The target is a DUF7344 domain-containing protein: MAKSTEAVTNTFSILADSVRRYVLYYLDEQETPVSLDRLATRVAAWHTDSTPDAVDDATLAEIRTALHHVHLPKLTEAGYITWNADTHTIRRGPNFDENAPLLRLMADHEDELAAGCL

The starting binder is an antibody Fv: VH: EVQLVESGGGLVKPGGSLRLSCAASGFTFDEYEMHWVRQTPEKRLEWVATIRPSGYESYFPDSVKGRFTISRDNAKNSLYLQMNSLRAEDTAVYYCARTYYSDDDGDSYGMDVWGQGTTVTVSS VL: DIVMTQTPLSLSVTPGQPASISCKSSQRHQDRFGDPNLNWYLQKPGQSPQLLIYYDTNRASGVPDRFSGSGSGTDFTLKISRVEAEDVGVYYCMQRQGRLKTFGGGTKVEIK

The two are predicted to dock like this:
Amino acid sequence: MAKSTEAVTNTFSILADSVRRYVLYYLDEQETPVSLDRLATRVAAWHTDSTPDAVDDATLAEIRTALHHVHLPKLTEAGYITWNADTHTIRRGPNFDENAPLLRLMADHEDELAAGCL
Amino acid sequence: EVQLVESGGGLVKPGGSLRLSCAASGFTFDEYEMHWVRQTPEKRLEWVATIRPSGYESYFPDSVKGRFTISRDNAKNSLYLQMNSLRAEDTAVYYCARTYYSDDDGDSYGMDVWGQGTTVTVSS
Amino acid sequence: DIVMTQTPLSLSVTPGQPASISCKSSQRHQDRFGDPNLNWYLQKPGQSPQLLIYYDTNRASGVPDRFSGSGSGTDFTLKISRVEAEDVGVYYCMQRQGRLKTFGGGTKVEIK
């Protein structure tokens, strides 16, 4: 009935945000847990198309705040991650691995678009 | 305190099969990525397999892909390596290992705890 | 395929003197995130390997500060500032490329 349609809709809702996609791509390539600090730096670097050392402090603070208050809670609620707010560490959640093929397809597609777009 | 103990090694003919086991204790096994690494008679180390905490995602080098399967039973704190179509070059000491987690950094990388190894000899 | 080349293959060191081990990757690791990805392990005689260095330069817990890792890209170095008897064994580098892991061939360190 509507359950599988709702699950697909919820998946797309989570993946519609570029910051959340980048978080999931990173977690798919790294051994976990990862720290919030490392995650925020890598997301900010990707967001600004720069190296991690070149990220300015204002951008890093903005990304860290968005991860802490918006994105990590949404990813946790959807079961994509588990997050220990006390130790600030992030692990892949119970729904992560079944969606990994989709994440890899999306990551490859985004790389292809970046290379081909003007 | 943290321990990994491998078993199941032995002598097998080429084309044969073996199943290795690794018993884990002293840590929350279902939170860690687990690995098999082998050491050849020439003392070379070769990564053989990795399995995620969920048990649903695993990775292999081309040299063993399609012949080896890694699995875990989180209820029994056990890791397994099923080795099929064994070849002479698979002769090695097989270690299980867990992913390093740094309390200071809150990050993971590498392998901090290794078992003592179990010997697999593939010979006619 | 990445090949990790370690030099020298063996090293005889007078106690208290420094030692240096090189690890060279055949390819720069390229991921979309640029993370450090080089580990160093020591296997003492009759023992399993132990982690010394992770993320290129970070010492694992309990590793003495006489061990230091350096380098980036394709060229990495492990230095032991003053070699002690307990440092004998075979040293291995290991690089992660994506989900794949590749060890170097090993460097045997002995006391002379």

The site centres on the target's acidic Asp28–Glu31 stretch and the loop running on to Ser35. Around it lie a tyrosine patch (Tyr22, Tyr25, Tyr26), arginines (Arg38, Arg42, Arg91, Arg92, Arg104) and further acids, including Asp97 and Asp111.

Antibody residues carry the prefix VH or VL and are numbered sequentially along each chain; residues without a prefix belong to the target. All structures and binding effects here are computed, not measured. Each variant builds on the best design so far, called the working design.

What happens with VH Glu57→Lys, VL Arg32→Ala, VL Phe33→Met and VL Asp35→Trp? Salt bridges link VH Glu57 to Arg104, VL Arg32 to Glu29, Asp108 and Asp111, and VL Asp35 to Arg38 and Arg42. VL Phe33 rests on the tyrosine patch.

Result: Predicted binding is far weaker, and the starting design stays. No reliable bound structure emerges. Losing charge pairs and aromatic packing together is a plausible cause, though no single substitution can be blamed.

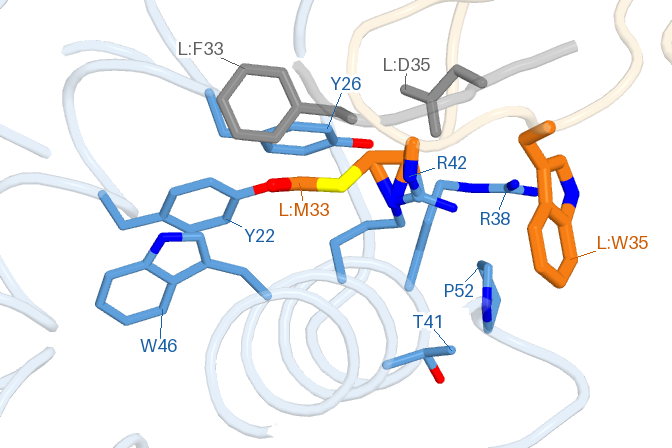
VL Phe33→Met and VL Asp35→Trp near target Tyr22, Tyr26, Arg38 and Arg42, with old side chains gray, new ones orange and target residues blue. Here and below, any dashes link polar atoms that lie close in one sampled model; the text follows the consensus of the predictions, so the two can differ.

How does VH Glu57→Val fare alongside VL Arg96→Lys? The CDR-H2 glutamate touches Asp97 while pairing with Arg104, and the CDR-L3 arginine hydrogen-bonds to Gln30 and the Glu29 backbone.

Result: Predicted affinity rises, and this becomes the working design. VH Val57 makes no lasting contact, VL Lys96 keeps the Glu29 bond, and VH Tyr56 settles against Asp97 and Ala100. Removing an acid from beside Asp97 may be worth more than the lost salt bridge.

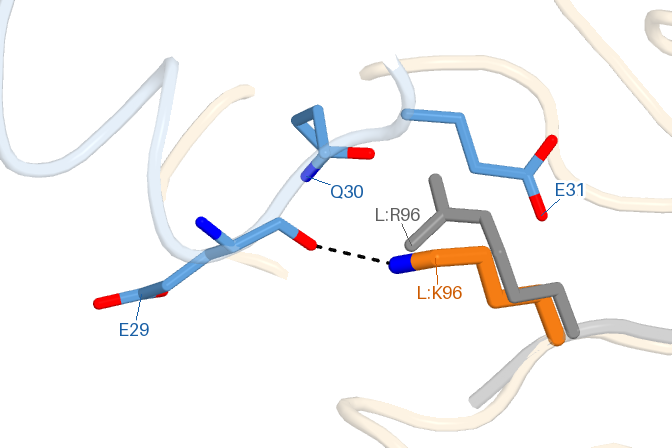
VL Arg96→Lys beside target Glu29, Gln30 and Glu31.

What does VH Gly106→Ser do alone? This CDR-H3 glycine only brushes Pro33 through Ser35, and Thr89.

Result: The variant ranks lower and is dropped. The serine forms a backbone hydrogen bond with Ser35, but VH Glu31 loses its hydrogen bond to Arg91. Glycine's flexibility may help the loop sit comfortably.

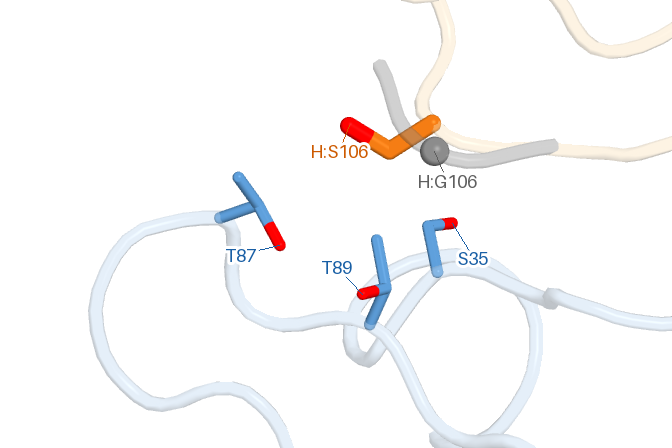
VH Gly106→Ser with target Ser35, Thr87 and Thr89.

And VH Tyr109→Asp, further along the same loop? The tyrosine makes only glancing contact with target Glu31.

Result: Predicted binding is stronger, so the substitution is kept. The aspartate sits near target Glu31, where repulsion would be expected. Elsewhere, VL Asp35 gains contact with Gln30 and VL Lys96 loses its Glu29 bond. These contacts do not explain the gain.

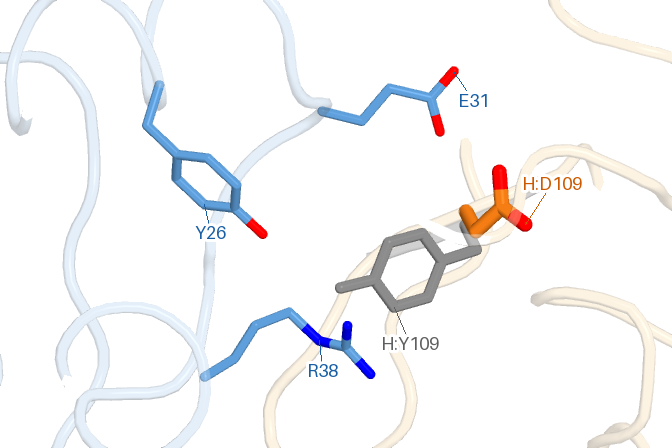
VH Tyr109→Asp with target Tyr26, Glu31 and Arg38.

What comes of combining VH Tyr56→Arg, VH Gly106→Glu, VL Arg32→Val and VL Lys96→Arg? In the working design, VH Tyr56 lies against Asp97 and Ala100, VH Gly106 bonds to the Ser35 backbone, VL Arg32 pairs with Asp111, and VL Lys96 grazes Gln30 and Glu31.

Result: Predicted affinity falls sharply, and nothing is kept. VH Arg56 pairs with Glu98, VH Glu106 reaches Thr87 and Thr89, and VL Arg96 bonds to Gln30, but VL Val32 loses hold of the target. The new contacts may not repay the loss of the Asp111 salt bridge and the flexible glycine.

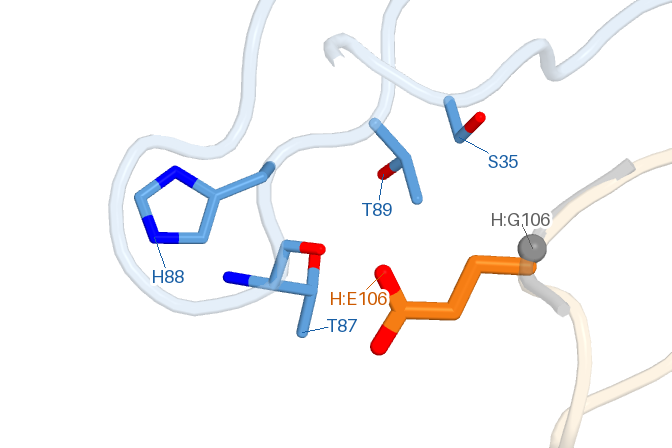
VH Gly106→Glu near target Ser35, Thr87, His88 and Thr89.

How do VH Arg52→Tyr and VL Tyr55→Trp affect the interface? VH Arg52, in CDR-H2, bridges Asp28 and Asp97 while lying against Arg92. VL Tyr55, in CDR-L2, leans on Arg38.

Result: The pair is predicted to weaken binding and is set aside. VH Tyr52 hydrogen-bonds to Asp28 and VL Trp55 still meets Arg38. A neutral ring cannot replace the arginine's salt bridges, which is a likely cost.

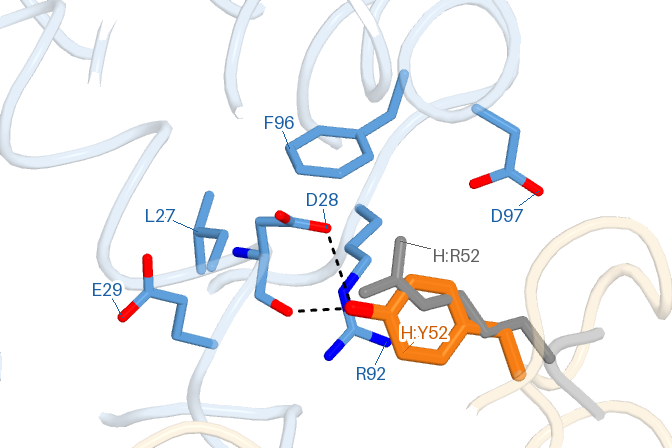
VH Arg52→Tyr among target Asp28, Arg92, Phe96 and Asp97.

What about VH Arg52→Leu, VH Ser108→Asp, VH Asp109→Thr and VL Phe33→Leu? VH Arg52 holds Asp28 and Asp97, and VH Ser108 hydrogen-bonds to the backbone of Thr32 and Pro33. VH Asp109 neighbours target Glu31, while VL Phe33 covers the tyrosine patch.

Result: This variant ranks far lower and is discarded. Its placement on the target is too uncertain to read contacts from. Chemically, the leucines give up a charge and a ring, and VH Asp108 would put an acid beside target Glu31.

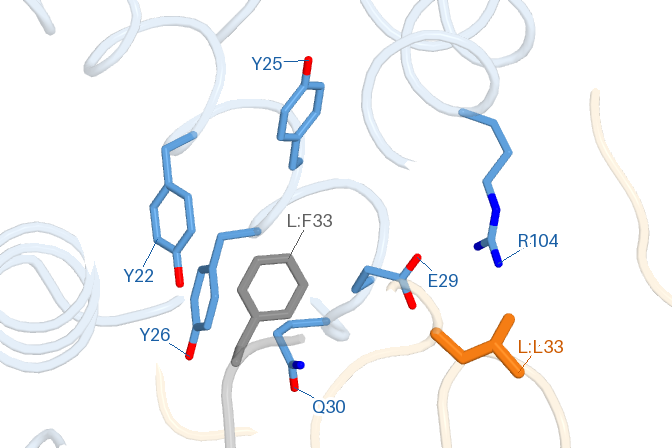
VL Phe33→Leu, overlaid on the working design's pose, with target Tyr22, Tyr25 and Tyr26.

Where do VH Ser108→Thr, VL Arg32→Tyr, VL Phe33→Gln and VL Asp35→Phe lead? The serine grips the target loop's backbone. In CDR-L1, the arginine pairs with Asp111, the phenylalanine meets the tyrosines, and the aspartate engages Tyr26, Arg38 and Arg42.

Result: Predicted affinity is much lower, so the working design stands. Again there is no trustworthy complex to inspect. Extensive change in CDR-L1 could be responsible, as could crowding by threonine's extra methyl group.

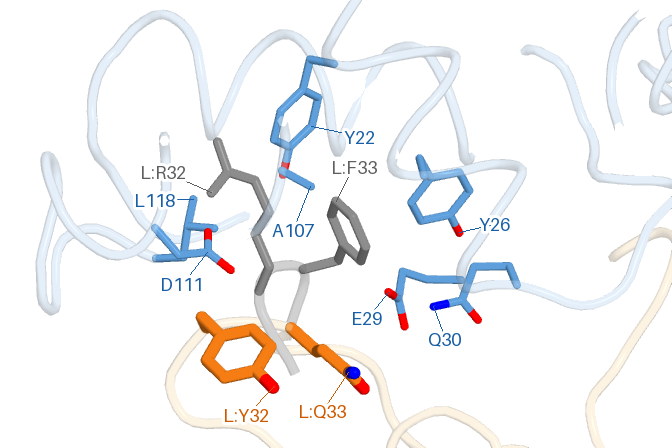
VL Phe33→Gln and VL Arg32→Tyr, overlaid on the working design's pose, with target Tyr22, Tyr26, Glu29 and Asp111.

What follows from VH Ser108→Val with VL Arg32→Lys? The serine bonds to the Thr32 and Pro33 backbone, and the arginine both touches and pairs with Asp111.

Result: Predicted binding is much weaker, and both are dropped. VL Lys32 keeps the salt bridge, but VH Val108 only skims Pro33, and the VH Glu31–Arg91 and VH Gly106–Ser35 bonds disappear. Valine lacks a hydroxyl and may loosen the heavy chain's hold, although its effect is not isolated.

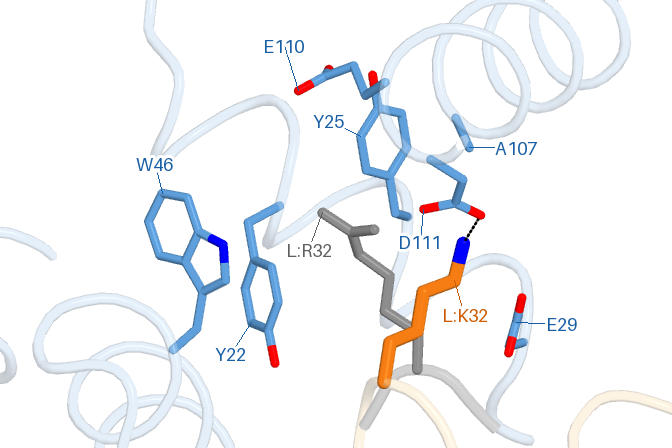
VL Arg32→Lys near target Glu29, Ala107 and Asp111.

How does VL Asp35→Phe behave with VL Arg99→Lys? The aspartate bonds to Tyr26 and pairs with Arg38 and Arg42. The CDR-L3 arginine pairs with Asp28 but also lies against the like-charged Arg104.

Result: Predicted affinity is about the same, and the working design is retained. VL Phe35 rests on Thr51 and Pro52, while VL Lys99 preserves the Asp28 salt bridge. New packing may offset the lost charge pairs, or those pairs may contribute little.

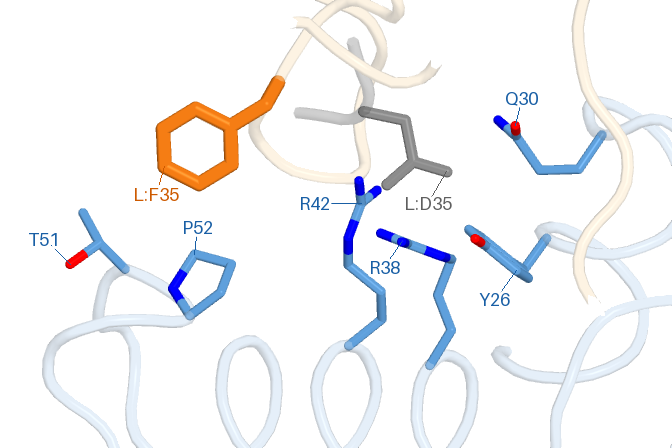
VL Asp35→Phe with target Tyr26, Arg38, Arg42, Thr51 and Pro52.

What if VL Asp35→Met is the only substitution? The same links to Tyr26, Arg38 and Arg42 are at stake.

Result: The variant ranks about level and is not adopted. Methionine makes just a backbone hydrogen bond to Arg42, while VL Lys96 picks up Gln30 and Glu31. The aspartate's salt bridges seem replaceable, perhaps because neighbouring contacts compensate.

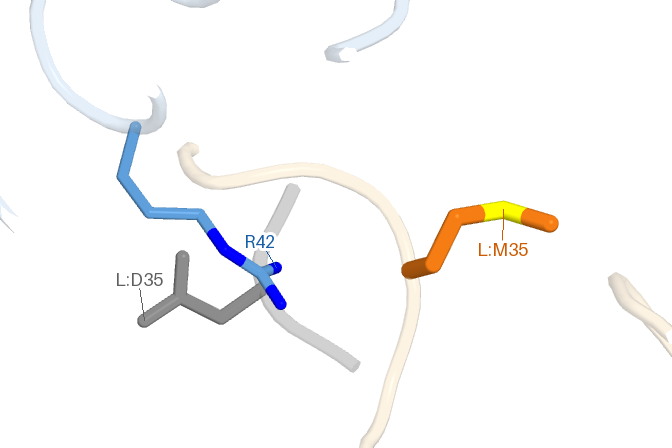
VL Asp35→Met beside target Arg42, with the earlier binder overlaid on the new pose.

What is the effect of VH Glu33→Asp, VH Tyr101→Ile, VH Asp107→Asn and VL Arg99→Phe? VH Glu33, in CDR-H1, pairs with Arg92 and touches target Glu31. VH Tyr101 sits on Pro33, VH Asp107 bonds to Ser35 and pairs with Arg38, and VL Arg99 lies between Asp28 and Arg104.

Result: Predicted affinity is higher, and all four enter the working design. VH Asp33 keeps Arg92, VH Ile101 keeps Pro33, and VH Asn107 holds Ser35 without the Arg38 salt bridge. VL Phe99 lies against Asp28, Glu29 and Arg104, and the VH Ser58 backbone now bonds to Arg104. Relief of repulsion near Arg104 is a plausible contributor, but the credit belongs to the set.

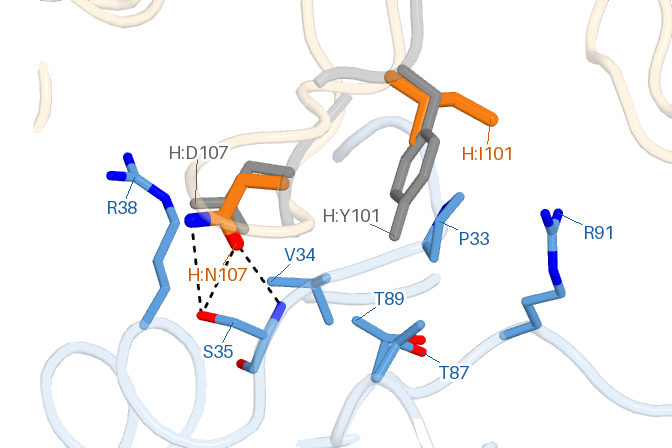
VH Asp107→Asn and VH Tyr101→Ile along target Pro33, Val34, Ser35 and Arg38.

How do VH Arg52→Lys, VH Tyr56→Lys, VH Thr99→Tyr and VH Asn107→Tyr play out? The arginine bridges Asp28 and Asp97, the tyrosine covers Asp97 and Ala100, and the threonine and asparagine hydrogen-bond to target Glu31 and Ser35, respectively.

Result: Together they are predicted to weaken binding greatly, and none is kept. The antibody shifts on the target. VH Lys52 retains Asp28 but not Asp97, VH Lys56 scarcely reaches Asp97, VH Tyr99 loses the hydrogen bond, and VH Tyr107 finds no stable partner. The rings are probably too bulky for places that suit small polar groups.

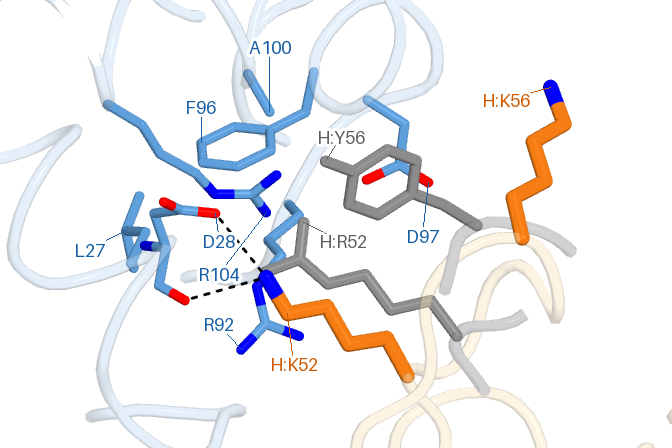
VH Arg52→Lys and VH Tyr56→Lys near target Asp28, Arg92, Asp97 and Ala100.

What do VH Ser54→Leu and VH Gly106→Gln bring? The CDR-H2 serine hydrogen-bonds to Asp97, and the glycine lightly touches the target loop and Thr89.

Result: Predicted affinity falls steeply, leaving the working design in place. VH Leu54 only grazes Gly93, Pro94 and Asp97, while VH Gln106 meets Thr89. The VH Tyr56–Ala100 and VH Ser58–Arg104 contacts are lost. Both the missing hydroxyl and the replaced glycine may matter.

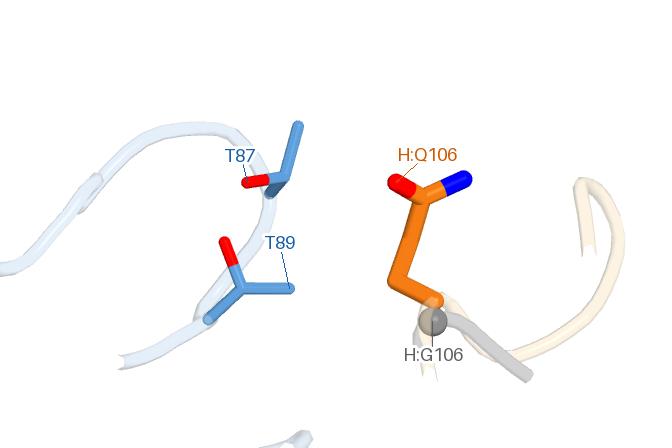
VH Gly106→Gln beside target Thr87 and Thr89.

The best design overall carries VH Glu33→Asp, VH Glu57→Val, VH Tyr101→Ile, VH Asp107→Asn, VH Tyr109→Asp, VL Arg96→Lys and VL Arg99→Phe. Its predicted binding is far stronger than the starting design's, and its interface is modelled with confidence.

Its sequence is: VH: EVQLVESGGGLVKPGGSLRLSCAASGFTFDEYDMHWVRQTPEKRLEWVATIRPSGYVSYFPDSVKGRFTISRDNAKNSLYLQMNSLRAEDTAVYYCARTYISDDDGNSDGMDVWGQGTTVTVSS VL: DIVMTQTPLSLSVTPGQPASISCKSSQRHQDRFGDPNLNWYLQKPGQSPQLLIYYDTNRASGVPDRFSGSGSGTDFTLKISRVEAEDVGVYYCMQKQGFLKTFGGGTKVEIK

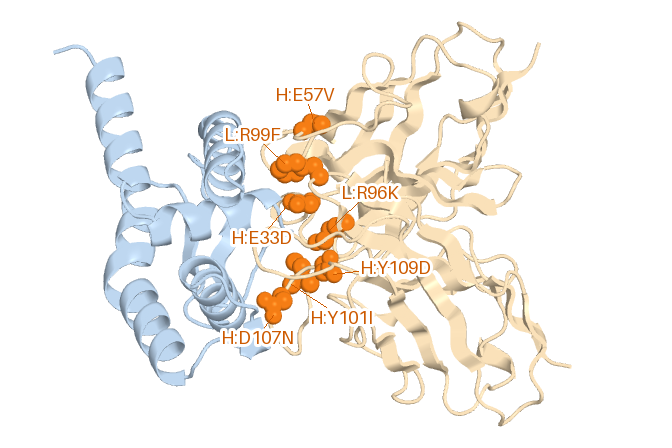
The final complex, with the target pale blue, the binder pale orange and side chains that differ from the start as orange spheres.

So what does this target want? Along its Glu31–Ser35 loop, the predictions favor compact hydrogen-bonding residues (VH Thr99, VH Asn107 and VH Ser108), glycine at VH 106, and a hydrophobic side chain at VH 101 against Pro33. Around Asp28 and Asp97 they favor VH Arg52, supported by the hydroxyl of VH Ser54 and the ring of VH Tyr56, with acids at VH 31 and VH 33 facing Arg91 and Arg92. On the light chain, they favor VL Phe33 on the tyrosine patch and VL Arg32 reaching Asp111. Most of these preferences are inferred from combined substitutions or persistent contacts.

Not every salt bridge appears necessary: VL 35 tolerates hydrophobic residues, and the best design is uncharged at VH 57, VH 107 and VL 99. What the predictions discourage is adding a side chain at VH 106, enlarging the small polar contacts, replacing VH Arg52, or stripping CDR-L1 of its contacting arginine and phenylalanine.